# Residue replacements in a minibinder against a Bacillus peroxidase

Our target is a Bacillus peroxidase, or possibly one domain of it: MQAANLQYVSAEPSGNIIANRNAVNEWEKFELIPTGELYTYALKTKSNGKYVLFEPNGRVVADRTSIGAWEKFILYNGGDNRIYVLQALSNGRYISANGDRELTATSYVAGSWERFVIVYF

Our starting minibinder is: DFPGQLLNAKNKKELKKVIESDEAKKVFGKENKQVLKALDKINEDSVKLFGRTVYDDAMKKLQ

The two are predicted to dock like this:
């Protein structure tokens, strides 16, 4: 996943998720997991096998071992060429990399910082 | 004009009408109910994003 600053989204060992990498290594690899609900997915980190949690307060962290309601998001087409927008089901907010490049579930708008390019490796 | 009507809908009510149309049911088949269920989950401010997402899905099925 690549944010508007052209940095890859990284899941640090702490569980923090930050768009701060110039290249894709293990911490920048995520799996898009279908939930069985149309257009609805979870994200799983490759580095530690944890699911990404979208807290209702807007915090985003990779620390869950299963998919519950707070790990789910709707995946929208955000434009051409594999650009996507993610909307957390926990609070209805868009996922954004605007806050010091840290991912948060806080945005009411799908602007540039809420658009991510999914890059296949 | 289906599927173009998906891009023009201005609210969830209009989107629902387009998705419930005979044209949409023909394209989506048994997934049509799942599209309606997904529509129930979105906020009104996501209507354009959702419409585009469903439009692209419909275009892919029509290929």
């Amino acid at each position: 996943m690549q944010a508007a600053n052209l940095q890859y989204v990284s899941a640090e060992p702490s569980g923090n998720i930050i768009a701060n990498r110039n290249a894709v290594n293990e911490w920048e690899k995520f799996e898009l997991i279908p939930t069985g609900e149309l257009y609805t997915y979870a994200l799983k980190t490759k580095s530690n096998g944890k699911y990404v949690l979208f807290e209702p307060n807007g915090r985003v962290v990779a620390d869950r071992t299963s998919i519950g309601a707070w790990e789910k998001f709707i995946l929208y087409n955000g434009g051409d060429n594999r650009i996507y927008v993610l909307q957390a089901l926990s609070n209805g907010r868009y996922i954004s990399a605007n806050g010091d490049r840290e991912l948060t579930a806080t945005s009411y708008v799908a602007g540039s910082w809420e658009r991510f390019v999914i890059v296949y490796f | 004009d289906f599927p173009g009507q998906l891009l023009n809908a201005k609210n969830k009510k209009e989107l629902k009408k387009v998705i419930e149309s005979d044209e949409a049911k023909k394209v989506f088949g048994k997934e049509n109910k799942q599209v309606l269920k997904a529509l129930d989950k979105i906020n009104e401010d996501s209507v354009k994003l959702f419409g585009r997402t469903v439009y692209d899905d419909a275009m892919k099925k029509l290929q």

Every structure and binding effect here is a model prediction, so experiments might tell a different story.

## p.Lys41Ile, p.Phe50Trp and p.Asp57Gln

With p.Lys41Ile, p.Phe50Trp and p.Asp57Gln in place, the binder is predicted to badly underperform the starting design, which remains the current lead. In the original, Lys41 on helix 4 forms a salt bridge with target Glu37. On helix 5, Phe50 rests against target Tyr39 and Tyr76, and Asp57 hydrogen-bonds to Tyr39. Isoleucine cannot keep that salt bridge, but the candidate has no reliable bound structure, and we cannot single out a cause.

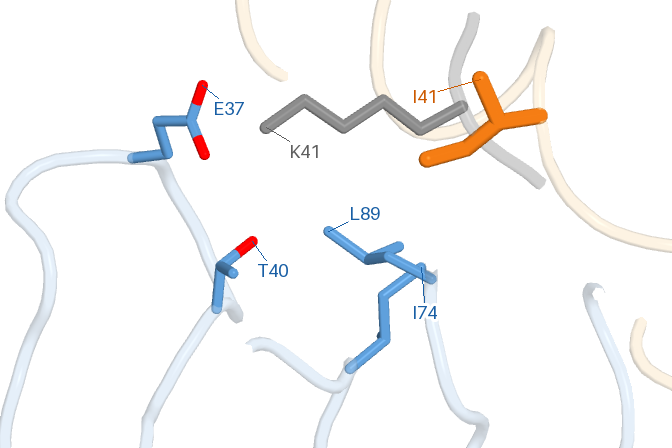
Here is p.Lys41Ile near target Glu37 and Ile74, with the old side chain gray, the new one orange and target residues blue. In every panel, a dashed line is a polar contact in that particular model; the text follows the consensus of the predictions, so the two can differ.

## p.Gln34Pro, p.Leu49Phe and p.Phe50Trp

Set p.Gln34Pro, p.Leu49Phe and p.Phe50Trp against the current lead, and the prediction is far worse. Gln34, on helix 4, normally touches target Leu38, while Leu49, on helix 5, nestles among target Tyr76, Val85 and Tyr94. Proline may disturb the helix, and the larger rings may crowd the interface, but no dependable complex emerges to tell us.

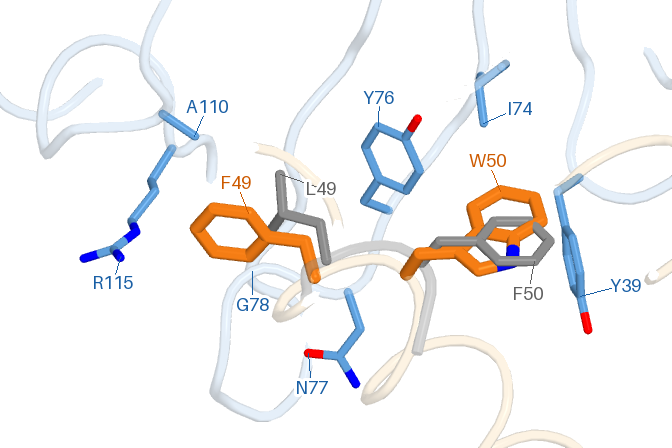
We see p.Leu49Phe and p.Phe50Trp near target Tyr39, Tyr76 and Ala110.

## p.Ser46Lys

With p.Ser46Lys, predicted binding falls sharply. Ser46, on helix 5, lies against target Tyr76 and hydrogen-bonds to Gln87 and Tyr94. The candidate cannot be placed with confidence, which suggests that a long, charged chain does not fit where a small hydroxyl does.

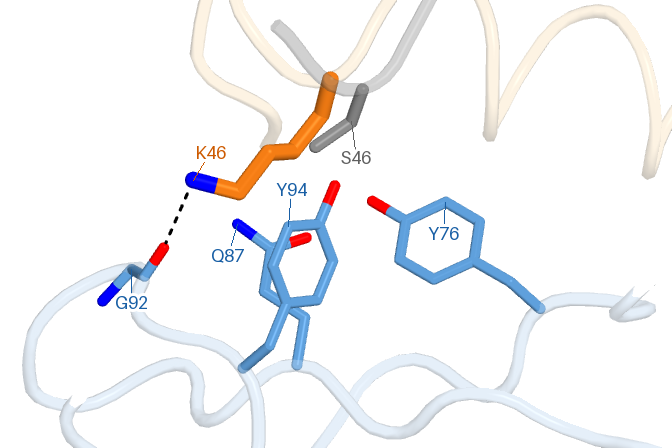
This is p.Ser46Lys beside target Tyr76, Gln87 and Tyr94.

## p.Leu49Tyr

In silico, p.Leu49Tyr should lower affinity. The tyrosine keeps target Tyr76 and Val85, reaches Gly78 and hydrogen-bonds to the Ala110 backbone, but gives up Tyr94. Binder Asp45 picks up a bond to Tyr94, while Ser46 loses its bond to Gln87. The ring seems to gain new partners at the cost of the original fit.

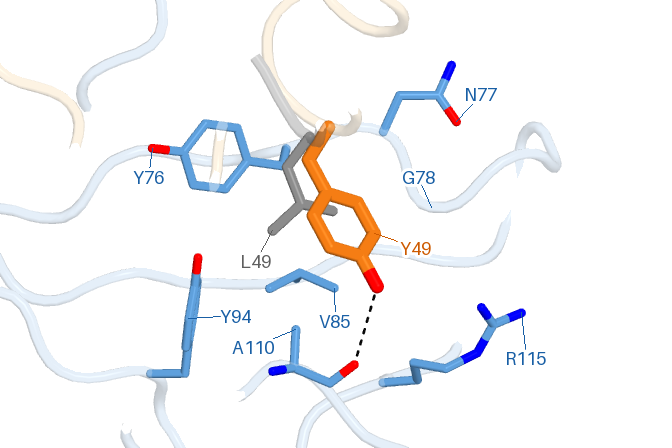
Target Tyr76, Val85, Tyr94 and Ala110 surround p.Leu49Tyr.

## p.Asp56Lys

Carrying p.Asp56Lys, the binder is expected to outperform the current lead, and takes its place. On helix 5, aspartate hydrogen-bonds to target Asn77. Lysine still lies against Asn77 and adds a salt bridge to target Asp80, while binder Arg52 gains a hydrogen bond to Asn77. A positive charge probably suits this acidic neighbor better.

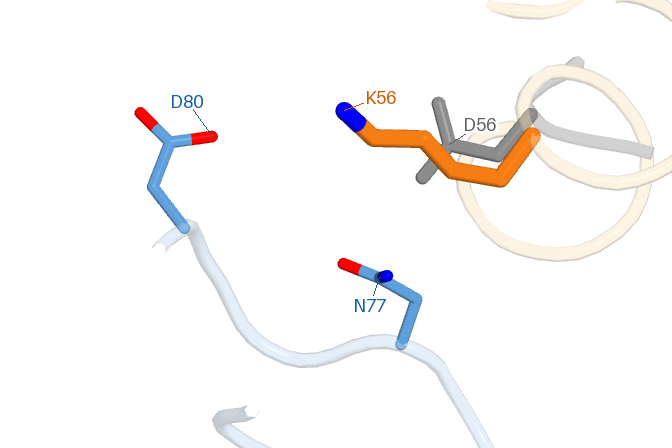
We see p.Asp56Lys with target Asn77 and Asp80.

## p.Phe50Asn, p.Arg52Lys and p.Asp57Ser

For p.Phe50Asn, p.Arg52Lys and p.Asp57Ser, the computed result is much worse than the current lead. Arg52, on helix 5, normally engages target Asn77, Gly79 and Asp80. This candidate shortens that side chain and alters two of target Tyr39's partners, removing an aromatic ring. With no trustworthy complex, we cannot separate the effects.

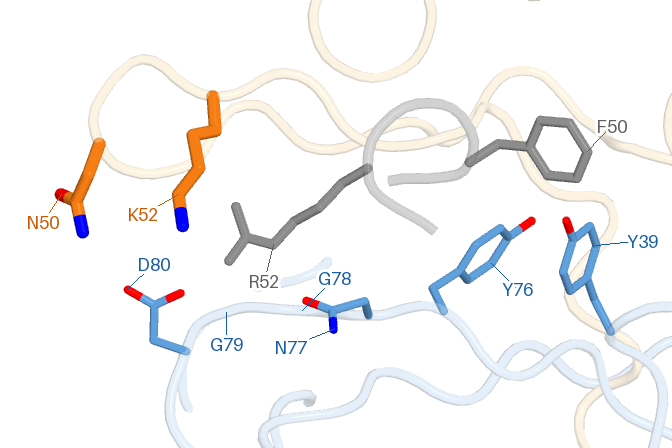
Laid onto the earlier design's pose, p.Arg52Lys and p.Phe50Asn appear near target Tyr39, Tyr76, Asn77 and Asp80.

## p.Thr53Val

With p.Thr53Val, modelled binding drops steeply. Both side chains touch target Tyr39 and Tyr76 from helix 5, but only threonine hydrogen-bonds to the Asn77 backbone. Binder Arg52 also lets go of Asn77 and Gly79. Since valine is nearly the same shape, we can infer that the hydroxyl matters.

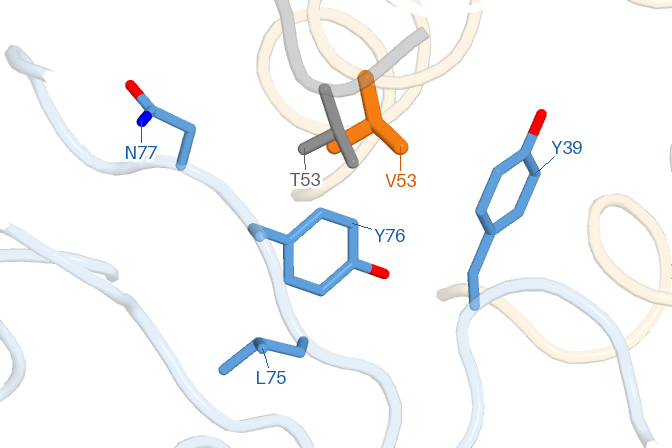
This is p.Thr53Val among target Tyr39, Tyr76 and Asn77.

## p.Ile42Tyr

Computationally, p.Ile42Tyr should weaken affinity greatly. In the loop before helix 5, isoleucine touches target Tyr76, and tyrosine adds Ile74. However, binder Arg52 and Lys56 both lose their salt bridges to Asp80, and Arg52 its bond to Asn77, although Lys56 finds target Asn81. Perhaps the bulkier ring shifts the neighboring helix.

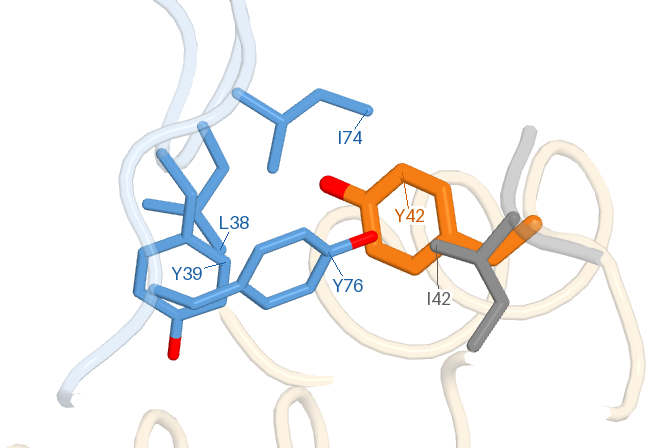
Here is p.Ile42Tyr beside target Ile74 and Tyr76.

## p.Leu49Val

With p.Leu49Val, the binder is predicted to trail the current lead by a wide margin. No credible bound arrangement appears. Valine is shorter and less comfortable in a helix, so it may fail to fill leucine's place among target Tyr76, Val85 and Tyr94.

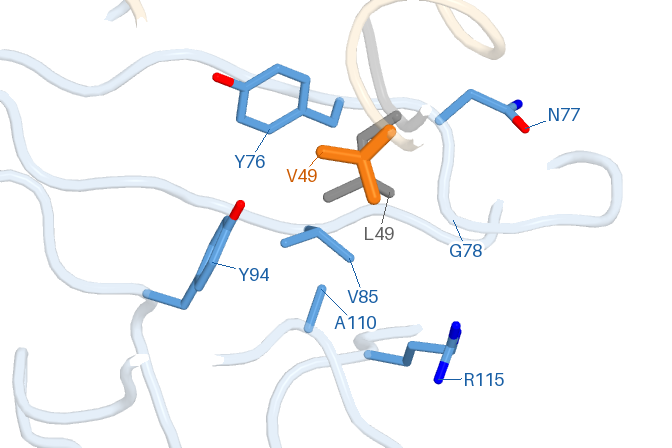
We see p.Leu49Val near target Tyr76, Val85 and Tyr94.

## p.Leu49Phe

Taken alone, p.Leu49Phe is also far worse than the current lead in the prediction. Like tyrosine, phenylalanine trades target Tyr94 for Gly78 and Ala110, but it has no hydroxyl to bond with. Binder Arg52 loses its links to Gly79 and Asp80 and its hydrogen bond to Asn77. This site appears to select for leucine's shape, beyond mere hydrophobicity.

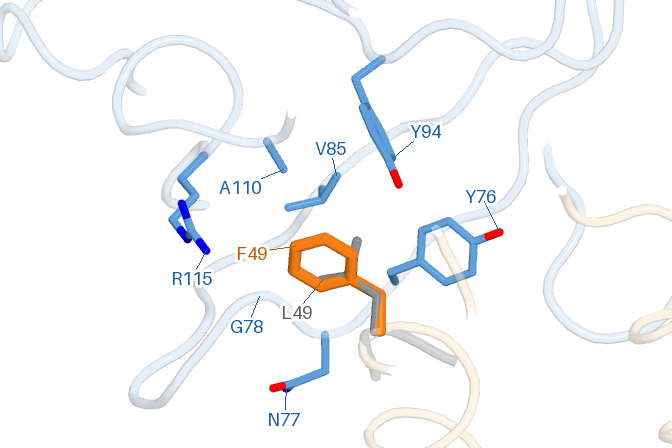
Target Tyr76, Gly78, Val85 and Ala110 frame p.Leu49Phe.

## p.Pro3Leu, p.Asp22Lys and p.Lys56Asp

With p.Pro3Leu, p.Asp22Lys and p.Lys56Asp, expected binding falls. Positions 3 and 22, on helices 1 and 3, make no lasting target contact before or after. Asp56 regains its hydrogen bond to target Asn77, but both salt bridges to Asp80 disappear. The reversal at 56 is the likeliest cause, given what that position does on its own.

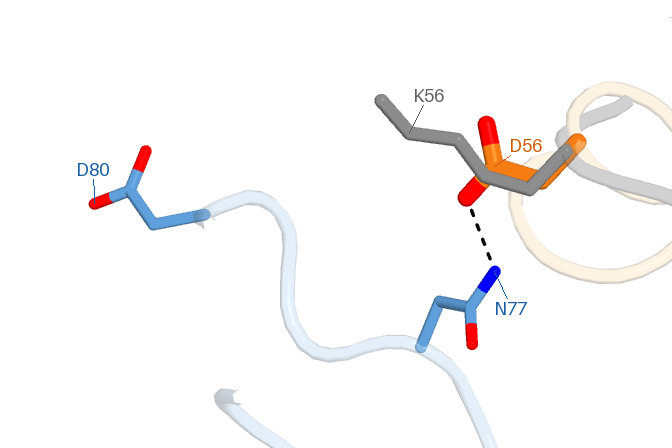
This is p.Lys56Asp with target Asn77 and Asp80.

## p.Asp1Ser, p.Ala38Val and p.Lys61Arg

In silico, p.Asp1Ser, p.Ala38Val and p.Lys61Arg should raise affinity, and this candidate becomes the current lead. On helix 4, Ala38 only grazes target Leu38 and Tyr39, whereas valine settles against both. Binder Glu31 and Val35 gain contacts with that same loop. Arg61, on helix 5, now brushes Leu38, and position 1 stays clear of the target. Fuller hydrophobic packing may outweigh the loss of both Asp80 salt bridges, though no replacement is tested alone.

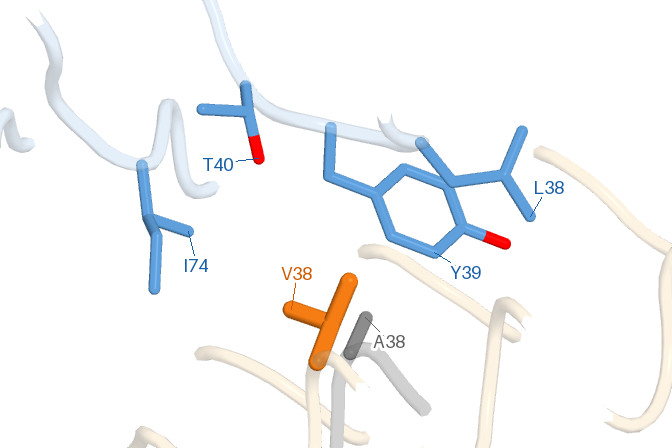
Here is p.Ala38Val beside target Leu38 and Tyr39.

## p.Val35Met, p.Phe50Lys and p.Asp57Glu

With p.Val35Met, p.Phe50Lys and p.Asp57Glu, the binder is expected to fall far short of the current lead. All three original residues, Val35 on helix 4 included, touch target Tyr39. Putting a charge between Tyr39 and Tyr76 at position 50 is plausibly costly, but the bound structure is too uncertain to assign blame.

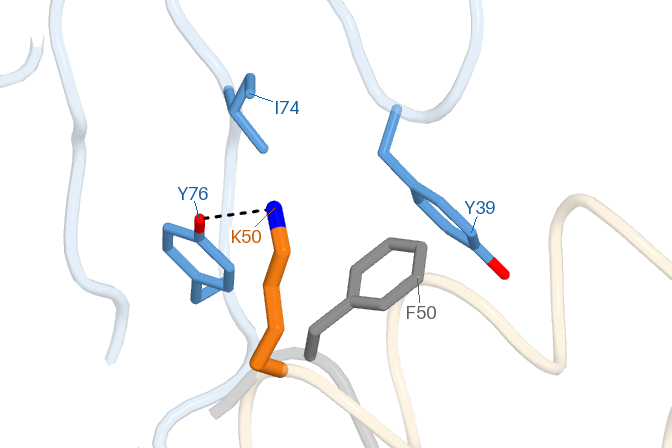
We see p.Phe50Lys near target Tyr39 and Tyr76.

## p.Gln34Asn, p.Phe50Leu and p.Asp57Asn

For p.Gln34Asn, p.Phe50Leu and p.Asp57Asn, the prediction is roughly equivalent to the current lead, which we keep. Asn34 still touches target Leu38, Leu50 meets both tyrosines, and Asn57 retains the hydrogen bond to Tyr39. A few contacts elsewhere lapse, including binder Ser46's with Tyr76. These conservative replacements appear to preserve the essential chemistry.

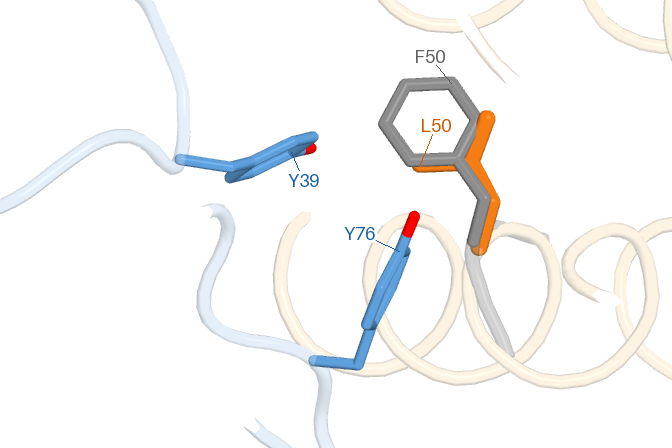
This is p.Phe50Leu with target Tyr39 and Tyr76.

## p.Glu31Val, p.Asn32His and p.Asn43Pro

With p.Glu31Val, p.Asn32His and p.Asn43Pro, predicted binding rises, giving us a new current lead. On helix 4, Val31 touches target Leu38 more lightly than glutamate, and position 32 remains out of contact. In the loop, Pro43 exchanges asparagine's hydrogen bond to the target's Gly92 backbone for packing against Gln87. Both Asp80 salt bridges return. Proline may steady the approach to helix 5, but the credit belongs to the set.

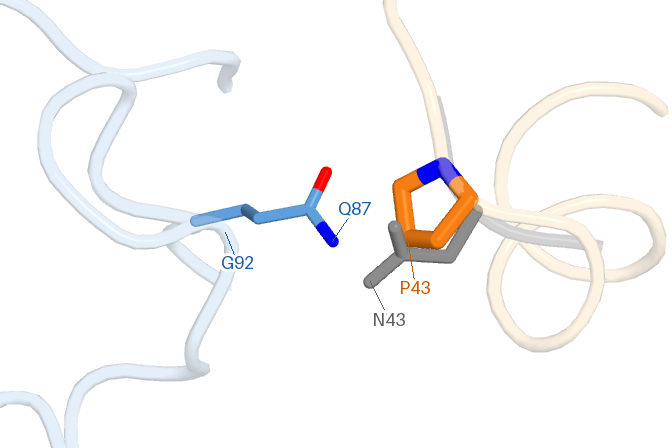
Here is p.Asn43Pro near target Gln87 and Gly92.

## p.Val18Leu, p.Pro43Asn and p.Leu49Phe

Together, p.Val18Leu, p.Pro43Asn and p.Leu49Phe should lower computed affinity substantially. Position 18, on helix 2, stays off the interface, and Asn43 recovers its bond to target Gly92. Phe49 again leaves Tyr94, now reaching as far as Arg115, and binder Arg52 loses its polar links to Asn77 and Asp80. That echoes p.Leu49Phe alone, making it our main suspect.

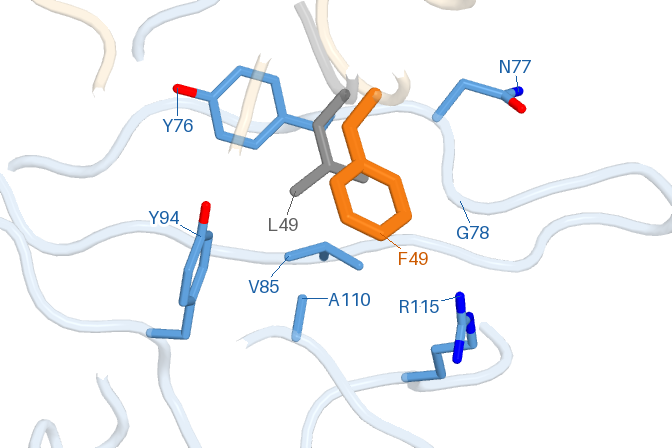
We see p.Leu49Phe among target Tyr76, Val85, Ala110 and Arg115.

## p.Thr53Ile

With p.Thr53Ile, the binder is predicted to underperform the current lead severely. Isoleucine keeps target Tyr39 and Tyr76 but, like valine, cannot bond to the Asn77 backbone. Binder Arg52 loses its bond to Asn77 too, and Leu49 slips off Val85. Extra hydrophobic bulk seems no substitute for the hydroxyl.

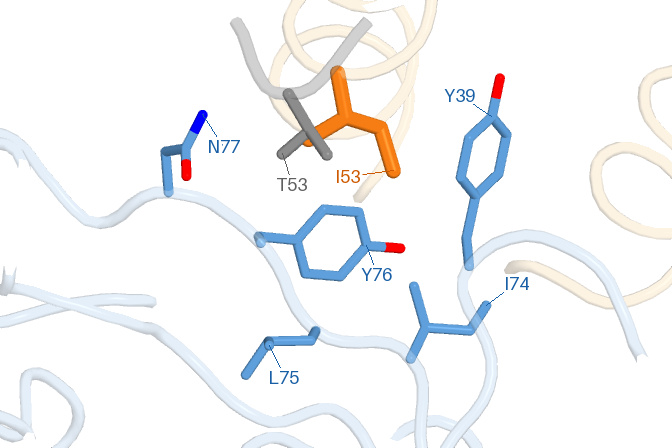
This is p.Thr53Ile beside target Tyr39, Tyr76 and Asn77.

## What this target asks of a binder

Our best design carries p.Asp1Ser, p.Glu31Val, p.Asn32His, p.Ala38Val, p.Asn43Pro, p.Asp56Lys and p.Lys61Arg. It is predicted to bind far better than the start, with a confidently modelled interface.

Its sequence is: SFPGQLLNAKNKKELKKVIESDEAKKVFGKVHKQVLKVLDKIPEDSVKLFGRTVYKDAMKRLQ

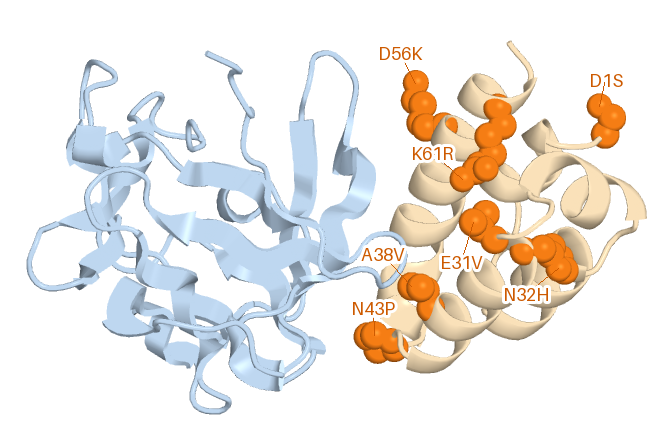
The whole final complex shows the target in pale blue, the binder in pale orange and the side chains that differ from the start as orange spheres.

The predictions favor a closely fitted helix 5. They prefer small, polar Ser46 beside target Gln87 and Tyr94, Leu49 among Tyr76, Val85 and Tyr94, and Thr53 with its hydroxyl on the Asn77 backbone. Position 50 seems to want a moderate hydrophobe, phenylalanine or leucine, against Tyr39 and Tyr76, and position 57 a hydrogen-bonding partner for Tyr39. Positive side chains at 52 and 56 suit target Asn77 and Asp80.

On helix 4, the best model sets Gln34, Val35 and Val38 against the target loop bearing Leu38 and Tyr39, and pairs Lys41 with Glu37. Val38 and the loop's Pro43 are favored, though only as parts of combinations.

The predictions argue against lysine at 46, aromatic rings or valine at 49, tyrosine at 42, losing the hydroxyl at 53, and aspartate at 56. Above all, they favor judging a replacement by the whole interface, because a new contact in one place often comes with losses in another.